Substitutions in an antibody Fv against an ArsR/SmtB metalloregulator

The surface covered by the binder lay across two helical stretches of the target and their neighbouring loops and strands, where charged side chains mingled with nonpolar ones. The target was an ArsR/SmtB family metalloregulatory transcription factor from Thermomicrobia, and the binder was an antibody Fv. No design was made or assayed; all structures and binding outcomes were computed.

Target sequence: MGTHEEMDLITGETPRGGEVDQGALHPRLGRRFARRVEPQEARRQAELLAKYFRGLTDVTRLRILDLLIREGELNVSELVERLDQPQGRVSSHLACLRDCGYVSARREGKFVYYRVADQRVPLLLALAKDMLADHAEAIIACTRM

Starting design: VH: EVKLVESEGGLVQPGSSMKFSCTASGFTFSDDWMAWVRQVPGKGLEWVANIGASGRRKDYLDSLKSRFIISRDNAKNILYLQMSSLKSEDTATYYCARVDMYIGRFYWGQGTTLTVSS VL: DIVMTQSQKFMSTSVGDRVSVTCKASQNIHISVAWYQQKPGQSPKALIYSASFRFSGVPDRFTGSGSGTDFTLTINNVQSEDLAYFCQQSNLFRYTFGGGTKLEIK

Predicted structure:
């Protein structure tokens, strides 16, 4: 799944213009579907988006997100038990998810509880799963990943 | 097909207690959040409570959390709402709902009516 | 909790008209809005999720739009059976509904 210049349904602030959209005056980068940007900025936006998606390219991290969606919040010990994985690995995955903005943490006493940071994250996963269903056999057979 | 069937409603006195049940079928009950939503006659919908897939996480409308208890039995596929110290303002149709947390969709039961009146 | 406000409780319209039902959230909820239709004596029927996505089987005369705090359900070619419409914020774990908008068909 790559970056698409034609996708951004939020706000409509994305500018337009020649080869590169000159009207990108909104403070948030990459939000407007029809916006054109300078070629170097477009590359930087694509690189950032690719890094953001790499945060989701791990089975354990996807399992963590599913557990948090189904349970609401869980602390590290509860995730370790449910995933049957070492605490160090679970903690490392949680740090990655938090740094990418997929989960947030709150401290309650001596425990740190994690939850999905934004309800758009479950939606992103739902859309991916819906699209995946059309291509599951091809993806299973693919050896290039 | 998702199917949610609430237990029979009733007429009760103020201060009474009542428990609704909701029998679920057509989906993996233990995988999904469940909720109760009520609707006062002629008025809008009011979320009452929800409960996470395992039953560990429960959330309530703040004004109700001292009197209402949501619970679930995943072995029997039943959702419950225990209501105590009932008031006339609790008169409503109560809907059992399955919640798809990925997209925020409610799947509704047919509703059951509670009347709290002298 | 997030308050969802539907400022018009009643709207007069005619069969074939185009009607816009609005809903305002008390804080930014991005696109986390669902819309429901309700007929008297029936449970709500889901129309739209995530502000603009139609559920399967919902006619394309229903369209949703908006983000942030302002949301709109547009109903084209109003039918004689179009009745009450509710918005719902679908933020995680705690839900609230708009008060509803009833169409009065002339």
């Amino acid at each position: 799944m790559g970056t698409h210049e034609e996708m951004d349904l939020i706000t409509g602030e994305t500018p337009r213009g020649g080869e590169v959209d000159q009207g990108a005056l909104h403070p948030r980068l990459g939000r407007r579907f029809a916006r054109r940007v300078e070629p170097q900025e477009a590359r930087r936006q694509a690189e950032l988006l690719a890094k953001y998606f790499r945060g989701l390219t791990d089975v354990t991290r996807l399992r963590i997100l599913d557990l948090l969606i189904r349970e609401g919040e869980l602390n590290v010990s509860e995730l370790v038990e449910r995933l049957d994985q070492p605490q160090g690995r679970v903690s490392s995955h949680l740090a990655c998810l938090r740094d990418c903005g997929y989960v947030s943490a709150r401290r309650e006493g001596k425990f740190v509880y994690y939850r999905v940071a934004d309800q758009r994250v479950p939606l992103l996963l739902a859309l991916a799963k819906d699209m995946l269903a059309d291509h599951a056999e091809a993806i299973i057979a693919c050896t290039r990943m | 097909e998702v199917k949610l069937v609430e237990s029979e409603g009733g007429l009760v006195q103020p201060g009474s207690s009542m428990k609704f049940s909701c029998t679920a079928s057509g989906f993996t009950f233990s995988d999904d959040w469940m909720a109760w939503v009520r609707q006062v006659p002629g008025k809008g919908l009011e979320w009452v409570a929800n409960i996470g897939a395992s039953g560990r996480r429960k959330d309530y409308l703040d004004s109700l959390k001292s009197r209402f208890i949501i619970s679930r039995d995943n072995a029997k596929n039943i959702l419950y709402l225990q209501m105590s110290s009932l008031k006339s303002e609790d008169t409503a149709t109560y809907y059992c709902a399955r919640v798809d947390m990925y997209i925020g969709r409610f799947y509704w039961g047919q509703g059951t009516t509670l009347t709290v009146s002298s | 909790d997030i308050v969802m406000t539907q400022s018009q409780k009643f709207m007069s319209t005619s069969v074939g008209d185009r009607v816009s039902v609005t809903c305002k959230a008390s804080q930014n909820i991005h696109i986390s809005v669902a819309w429901y239709q309700q007929k008297p004596g029936q449970s709500p029927k889901a129309l739209i999720y995530s502000a603009s996505f139609r559920f399967s089987g919902v006619p394309d005369r229903f369209t949703g739009s908006g983000s942030g705090t302002d949301f709109t359900l547009t109903i084209n070619n109003v039918q004689s059976e179009d009745l009450a419409y509710f918005c719902q914020q679908s933020n995680l774990f705690r839900y609230t509904f708009g008060g509803g908008t009833k169409l009065e068909i002339k």

Residues were numbered sequentially along each chain, not by an antibody convention. In the starting model, heavy-chain CDR-H1 and CDR-H2 gathered around target Arg70 and Glu71, CDR-H3 reached both helices, and the light chain lay near target Gln119. Each step modified the template, meaning the best design so far.

The first step combined heavy-chain Arg56Ser and Phe106Met, and the predicted interface was about as stable as before. Arg56 had formed a salt bridge with target Glu78, whereas the short serine only grazed target Glu71. Neither residue at position 106 made lasting contact. The bridge seemed dispensable, or was offset by new packing of heavy-chain Trp33 against target Glu71. The template was kept.

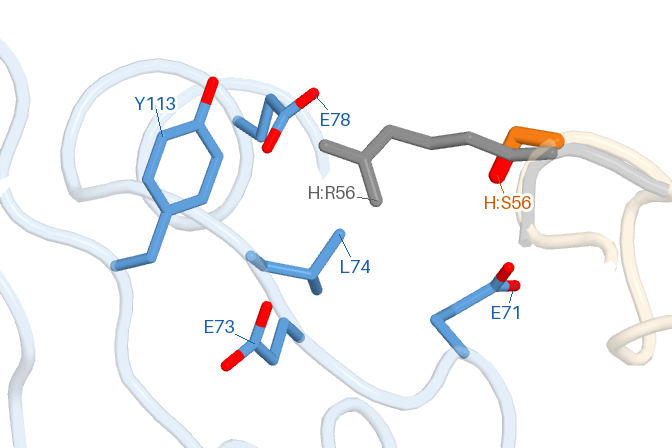
Heavy-chain Arg56Ser is shown with the old side chain in gray, the new one in orange, and target residues including Glu71 and Glu78 in blue. The close-ups each come from a single predicted structure, whose polar contacts are dashed; some don't hold up in repeat predictions, and the text doesn't count them.

After heavy-chain Trp33Glu, Arg56His and Arg57Ala with light-chain Asn91Tyr, predicted binding was greatly reduced. Trp33 had rested against target Arg70 and Gly72 and hydrogen-bonded to the backbone of Ile69 and Arg70. Glutamate offers neither the broad ring nor its hydrogen-bond donor, a plausible cause, but the variant could not be placed reliably and the other substitutions may have contributed.

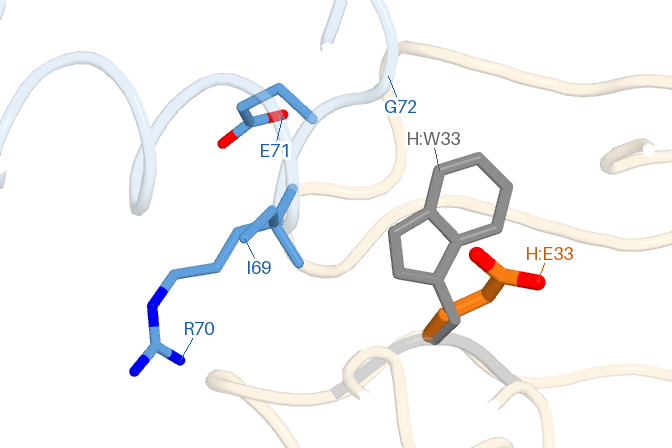
Heavy-chain Trp33Glu is laid onto the template's pose beside target Ile69, Arg70, Glu71 and Gly72.

Judged against the template, a variant with heavy-chain Ser54Ile, Arg56Phe and Tyr102Asn and light-chain Leu92Phe had a far looser predicted hold. No dependable arrangement emerged. Tyr102 had hydrogen-bonded to target Asp66 and Lys129 while nestling against Ile69, Pro122, Leu125 and Ala126, a span probably beyond asparagine. Isoleucine also lacked the hydroxyl with which Ser54 had bonded to target Glu71.

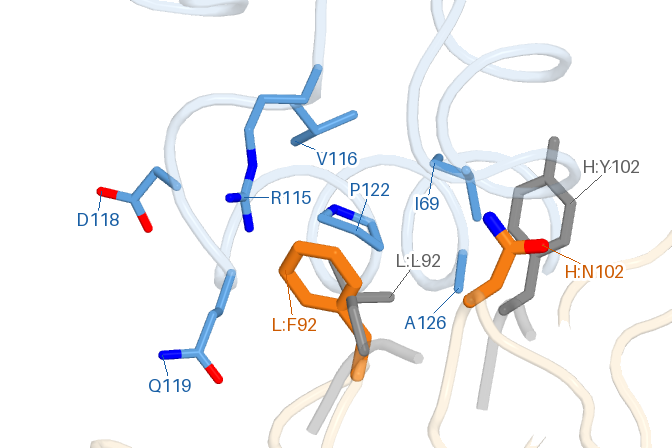
Heavy-chain Tyr102Asn and light-chain Leu92Phe appear with target residues including Ile69, Gln119 and Pro122.

Heavy-chain Ala53Gln together with light-chain Leu92Tyr was expected to weaken binding severely. Ala53 had sat against target Arg70, bonded backbone to backbone, and Leu92 had touched target Val116, Asp118 and Gln119. Either larger replacement might have crowded its site, although the modelled complex was too uncertain to show this.

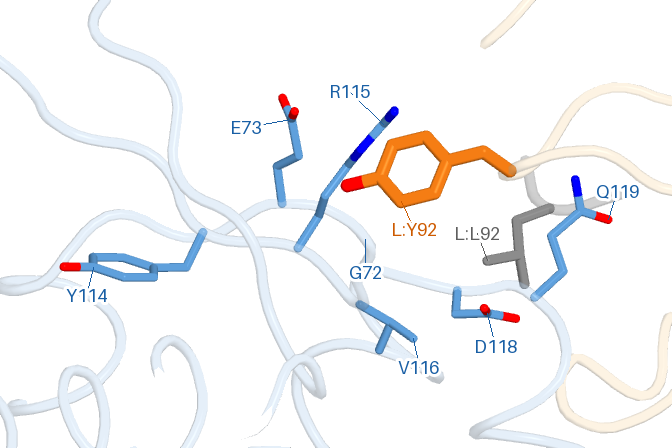
Light-chain Leu92Tyr is drawn near target Val116, Asp118 and Gln119.

When heavy-chain Gly52Ser and light-chain Phe55Leu were applied, contact with the target was predicted to strengthen. Gly52 had scarcely reached target Arg70, but serine lay against target Glu71 and hydrogen-bonded to it. Heavy-chain Ser54 gained a backbone hydrogen bond to that glutamate, and light-chain Ile31 met target Leu123. Since position 55 made no steady contact, the small added hydroxyl was the likelier cause. Both substitutions entered the template.

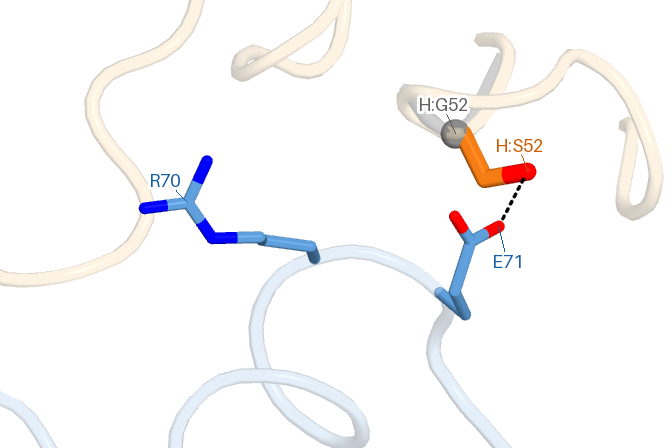
Heavy-chain Gly52Ser is shown beside target Arg70 and Glu71.

With light-chain Ser32Thr and Ser90Leu, the modelled binder appeared to bind more tightly. Threonine preserved the packing against target Gln119, and leucine now pressed against that residue, which Ser90 had only brushed. Light-chain Leu92 traded its packing there for a backbone hydrogen bond, while heavy-chain Tyr102 lost its own backbone bond to Gln119. A snugger fit around the glutamine may have helped. Both substitutions were carried forward.

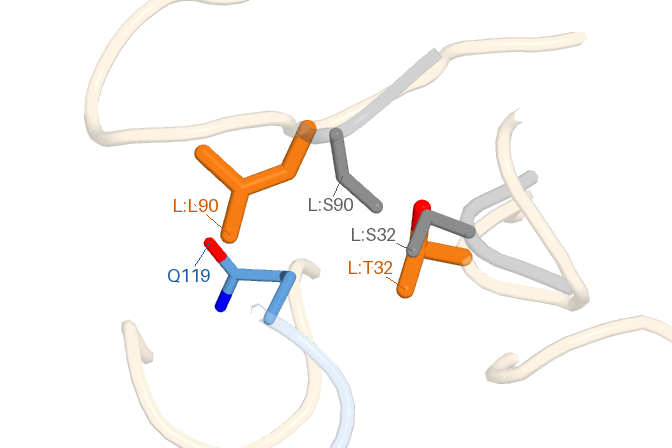
Light-chain Ser32Thr and Ser90Leu are shown with target Gln119.

The computed interface after heavy-chain Trp33Asn and Ser52Arg with light-chain Ser50Val and Ala51Ile was far less stable, and its geometry was unresolved. The tryptophan ring beside target Arg70 was gone, and a long arginine replaced the serine fitted against target Glu71. Either could have been costly. Light-chain Ser50 had also touched target Leu123, whereas Ala51 had no regular partner.

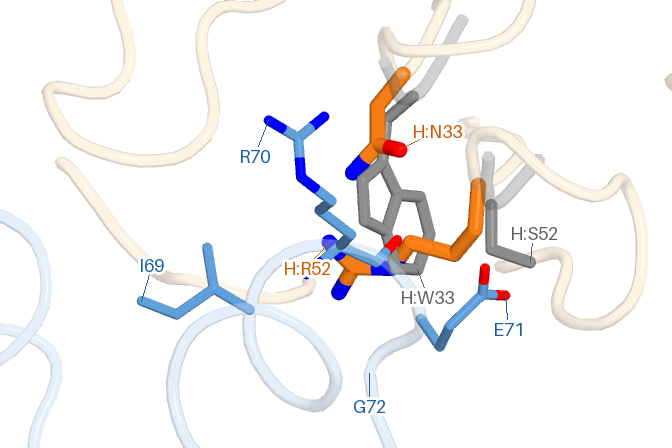
Heavy-chain Trp33Asn and Ser52Arg appear beside target Ile69 through Gly72.

Following light-chain Ala51Tyr and Leu90Tyr, predicted binding was reduced. Position 51 remained out of steady contact, while Tyr90 kept target Gln119 and also reached Leu123. The binder shifted, however, and despite other new contacts it lost the salt bridge from heavy-chain Asp31 to target Arg70 and the packing of light-chain Ile31 against Leu123. Accommodating the added bulk may have cost more than it gained.

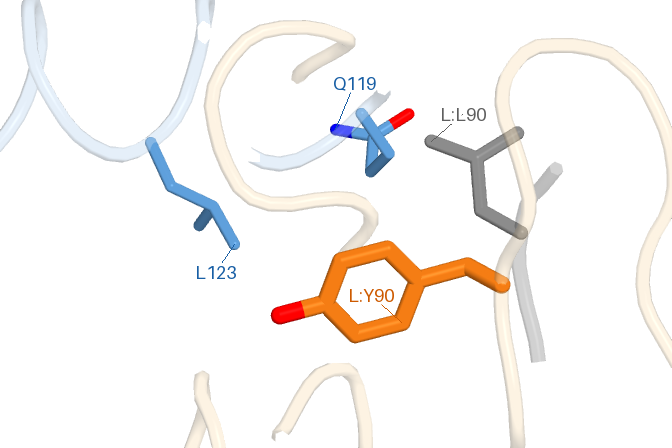
Light-chain Leu90Tyr is drawn with target Gln119 and Leu123.

Compared with the template, the heavy-chain Arg56Lys and Tyr102Ile variant had a much looser predicted hold. It found no trustworthy placement. Lysine preserved the charge that had paired with target Glu78, and even serine had been tolerated there. Suspicion therefore fell on isoleucine, which was nonpolar but could not reproduce tyrosine's hydrogen bonds to target Asp66 and Lys129.

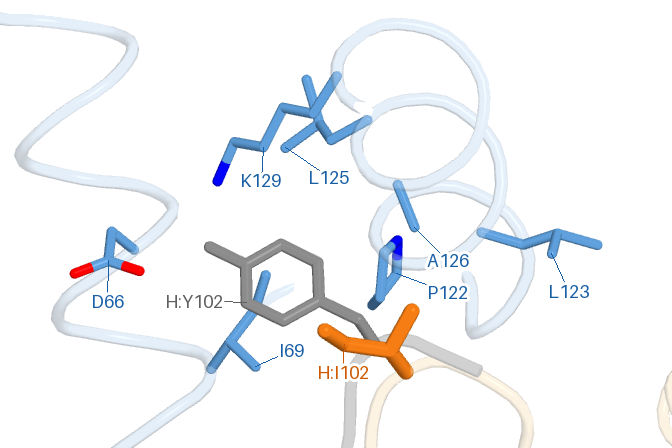
Heavy-chain Tyr102Ile is shown among target residues including Asp66, Ile69, Pro122 and Lys129.

Heavy-chain Tyr102Val with light-chain Ile31Phe, Leu90Asp and Phe93His was expected to weaken binding greatly. The new contacts could not be established. Valine lacked tyrosine's reach and hydroxyl, and the light-chain substitutions altered residues that had lain against target Leu123, Gln119 and Gly72, respectively, so the damage may have been shared.

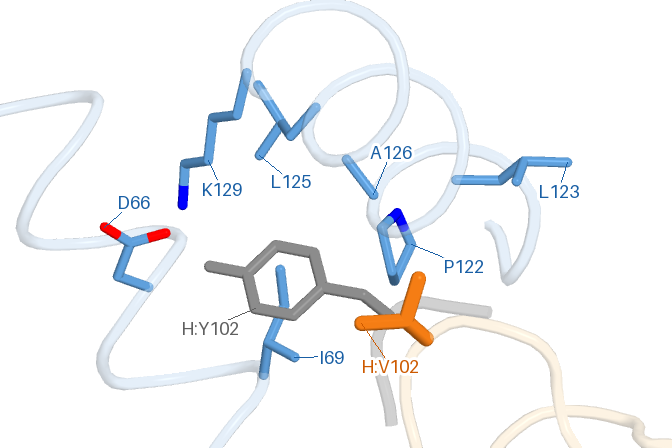
Heavy-chain Tyr102Val appears with target residues including Asp66, Leu125, Ala126 and Lys129.

When heavy-chain Asp32Tyr, Ala53Val and Gly104Asn and light-chain His30Lys were applied, the association was predicted to strengthen. Val53 retained alanine's contacts with target Arg70, and positions 32 and 104 had no steady partners. Lys30 touched target Asp118 as well as Arg120, despite sharing the latter's charge. The binder shifted, giving heavy-chain Ser30 a backbone hydrogen bond to target Arg70 and heavy-chain Arg57 a salt bridge with target Glu73, while some contacts with target Glu71, Gln119 and Leu123 lapsed. The new seating may have explained the gain, but no single substitution could be credited. All four joined the template.

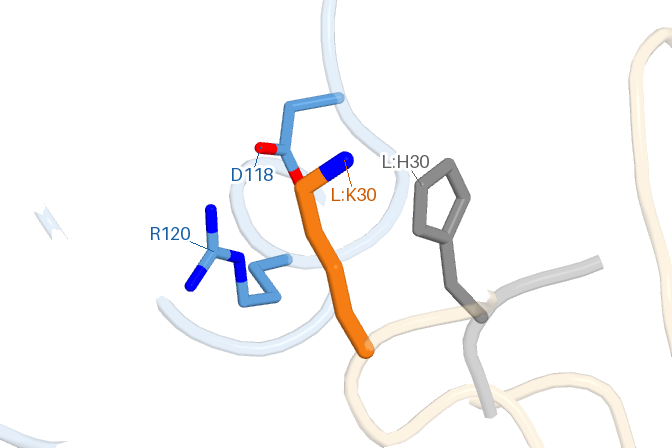
Light-chain His30Lys is shown beside target Asp118 and Arg120.

With heavy-chain Ser52Gln, Val53Asp, Arg57His and Tyr102Val, the modelled binder appeared to bind far less tightly. This step removed the serine bonded to target Glu71, the valine against Arg70, the arginine paired with Glu73 and the tyrosine spanning the helices. Without a credible structure, these losses could not be separated.

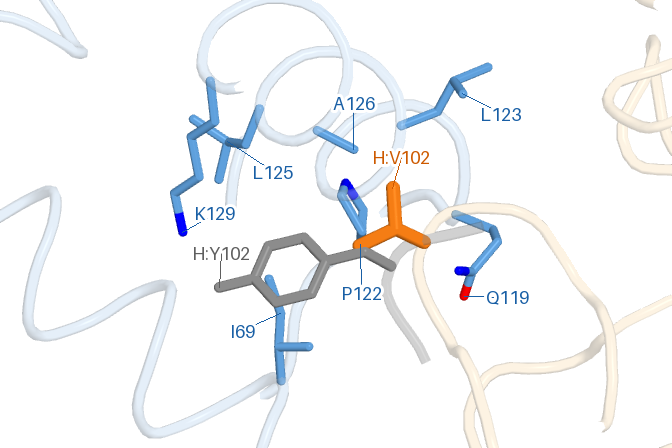
Heavy-chain Tyr102Val is laid onto the template's pose near target Ile69, Pro122 and Lys129.

The predicted interface after heavy-chain Met101Phe and Tyr102Asp with light-chain Thr32Gln and Leu90Phe was much less stable. In a shifted complex, Asp102 touched only target Pro122 and Ala126, without tyrosine's hydrogen bonds, and its charge probably suited that nonpolar patch poorly. Phe101 lay against target Ile69 and Gln119 but lost methionine's backbone bond to Gln119. The substituted light-chain positions kept similar contacts, while light-chain Tyr49 and Ser50 left target Leu123.

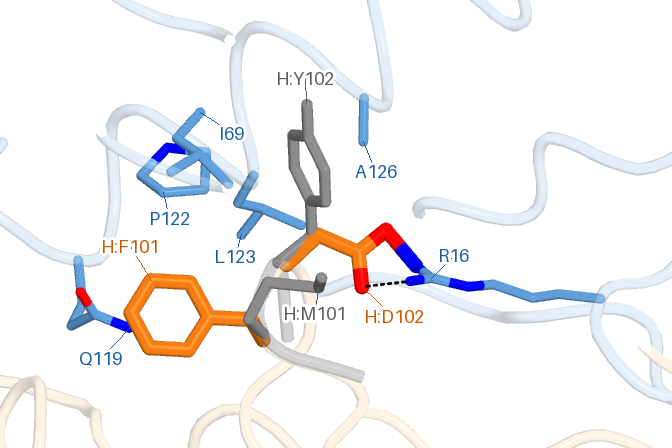
Heavy-chain Tyr102Asp and Met101Phe appear near target Ile69, Gln119, Pro122 and Ala126, with the old binder laid onto the new pose.

Relative to the template, heavy-chain Ser30Thr, Ser52Gln and Tyr102Ile with light-chain Leu90Phe gave a far looser predicted hold. Ile102 retained only target Pro122. Thr30 kept its backbone bond to target Arg70, Gln52 bonded to the backbone of target Glu71, and Phe90 met target Gln119. As the binder moved, heavy-chain Trp33 and Val53 lost part of their grip on target Ile69 and Arg70, suggesting that the disruption spread beyond the substituted sites.

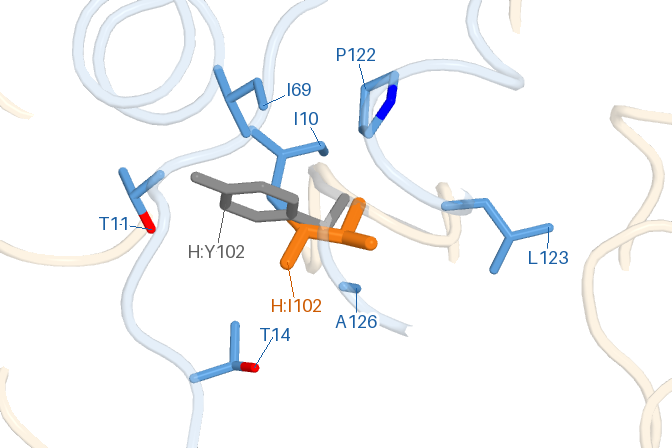
Heavy-chain Tyr102Ile is drawn near target Ile69, Pro122 and Ala126, with the old binder laid onto the new pose.

Heavy-chain Arg56Tyr with light-chain Phe53Tyr was expected to leave binding about as it was. Tyr56 replaced the salt bridge to target Glu78 with a hydrogen bond, kept contact with Leu74 and removed a positive charge near target Arg82. Light-chain Tyr53 only skimmed target Leu127, against which phenylalanine had packed. Gains and losses plausibly cancelled, and the template was kept.

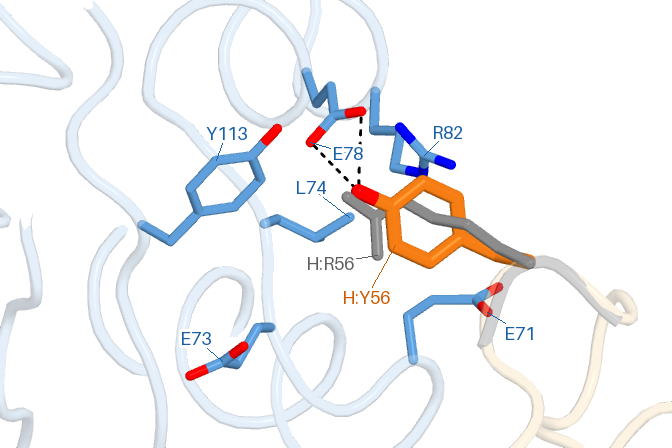
Heavy-chain Arg56Tyr is shown with target residues including Glu71, Leu74, Glu78 and Arg82.

The best design overall thus carried heavy-chain Asp32Tyr, Gly52Ser, Ala53Val and Gly104Asn and light-chain His30Lys, Ser32Thr, Phe55Leu and Ser90Leu. It was predicted to bind far better than the starting design, with a confidently modelled interface.

Final design: VH: EVKLVESEGGLVQPGSSMKFSCTASGFTFSDYWMAWVRQVPGKGLEWVANISVSGRRKDYLDSLKSRFIISRDNAKNILYLQMSSLKSEDTATYYCARVDMYINRFYWGQGTTLTVSS VL: DIVMTQSQKFMSTSVGDRVSVTCKASQNIKITVAWYQQKPGQSPKALIYSASFRLSGVPDRFTGSGSGTDFTLTINNVQSEDLAYFCQQLNLFRYTFGGGTKLEIK

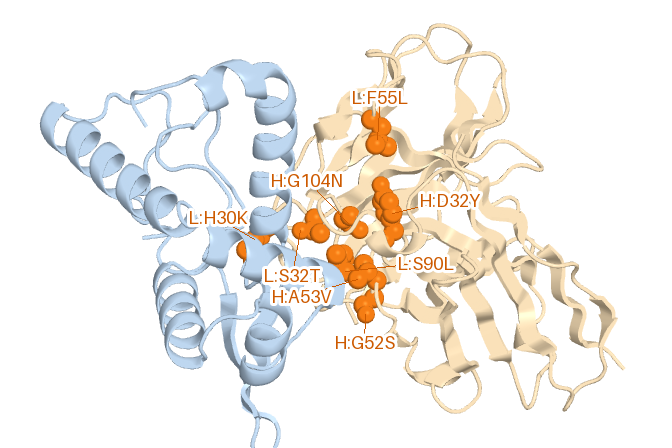
The final complex is shown with the target in pale blue, the binder in pale orange and the side chains that differ from the start as orange spheres.

The predictions favored keeping two heavy-chain aromatics: Tyr102, which combined nonpolar packing with hydrogen bonds to target Asp66 and Lys129, and Trp33, which lay along target Ile69 to Gly72. Every variant lacking either fared far worse, although neither was replaced alone. Around target Arg70 and Glu71, the favored heavy chain had an acidic Asp31, small hydroxyl side chains at 52 and 54, and a compact nonpolar residue at 53. Heavy-chain Arg57 complemented target Glu73, while position 56 tolerated serine or tyrosine as well as arginine.

On the light chain, the predictions favored the moderately sized pair Thr32 and Leu90 near target Gln119. The choices to avoid, judged only from combined substitutions, were long side chains at heavy-chain 52, glutamine or aspartate at heavy-chain 53, and aromatic or acidic residues at light-chain 90.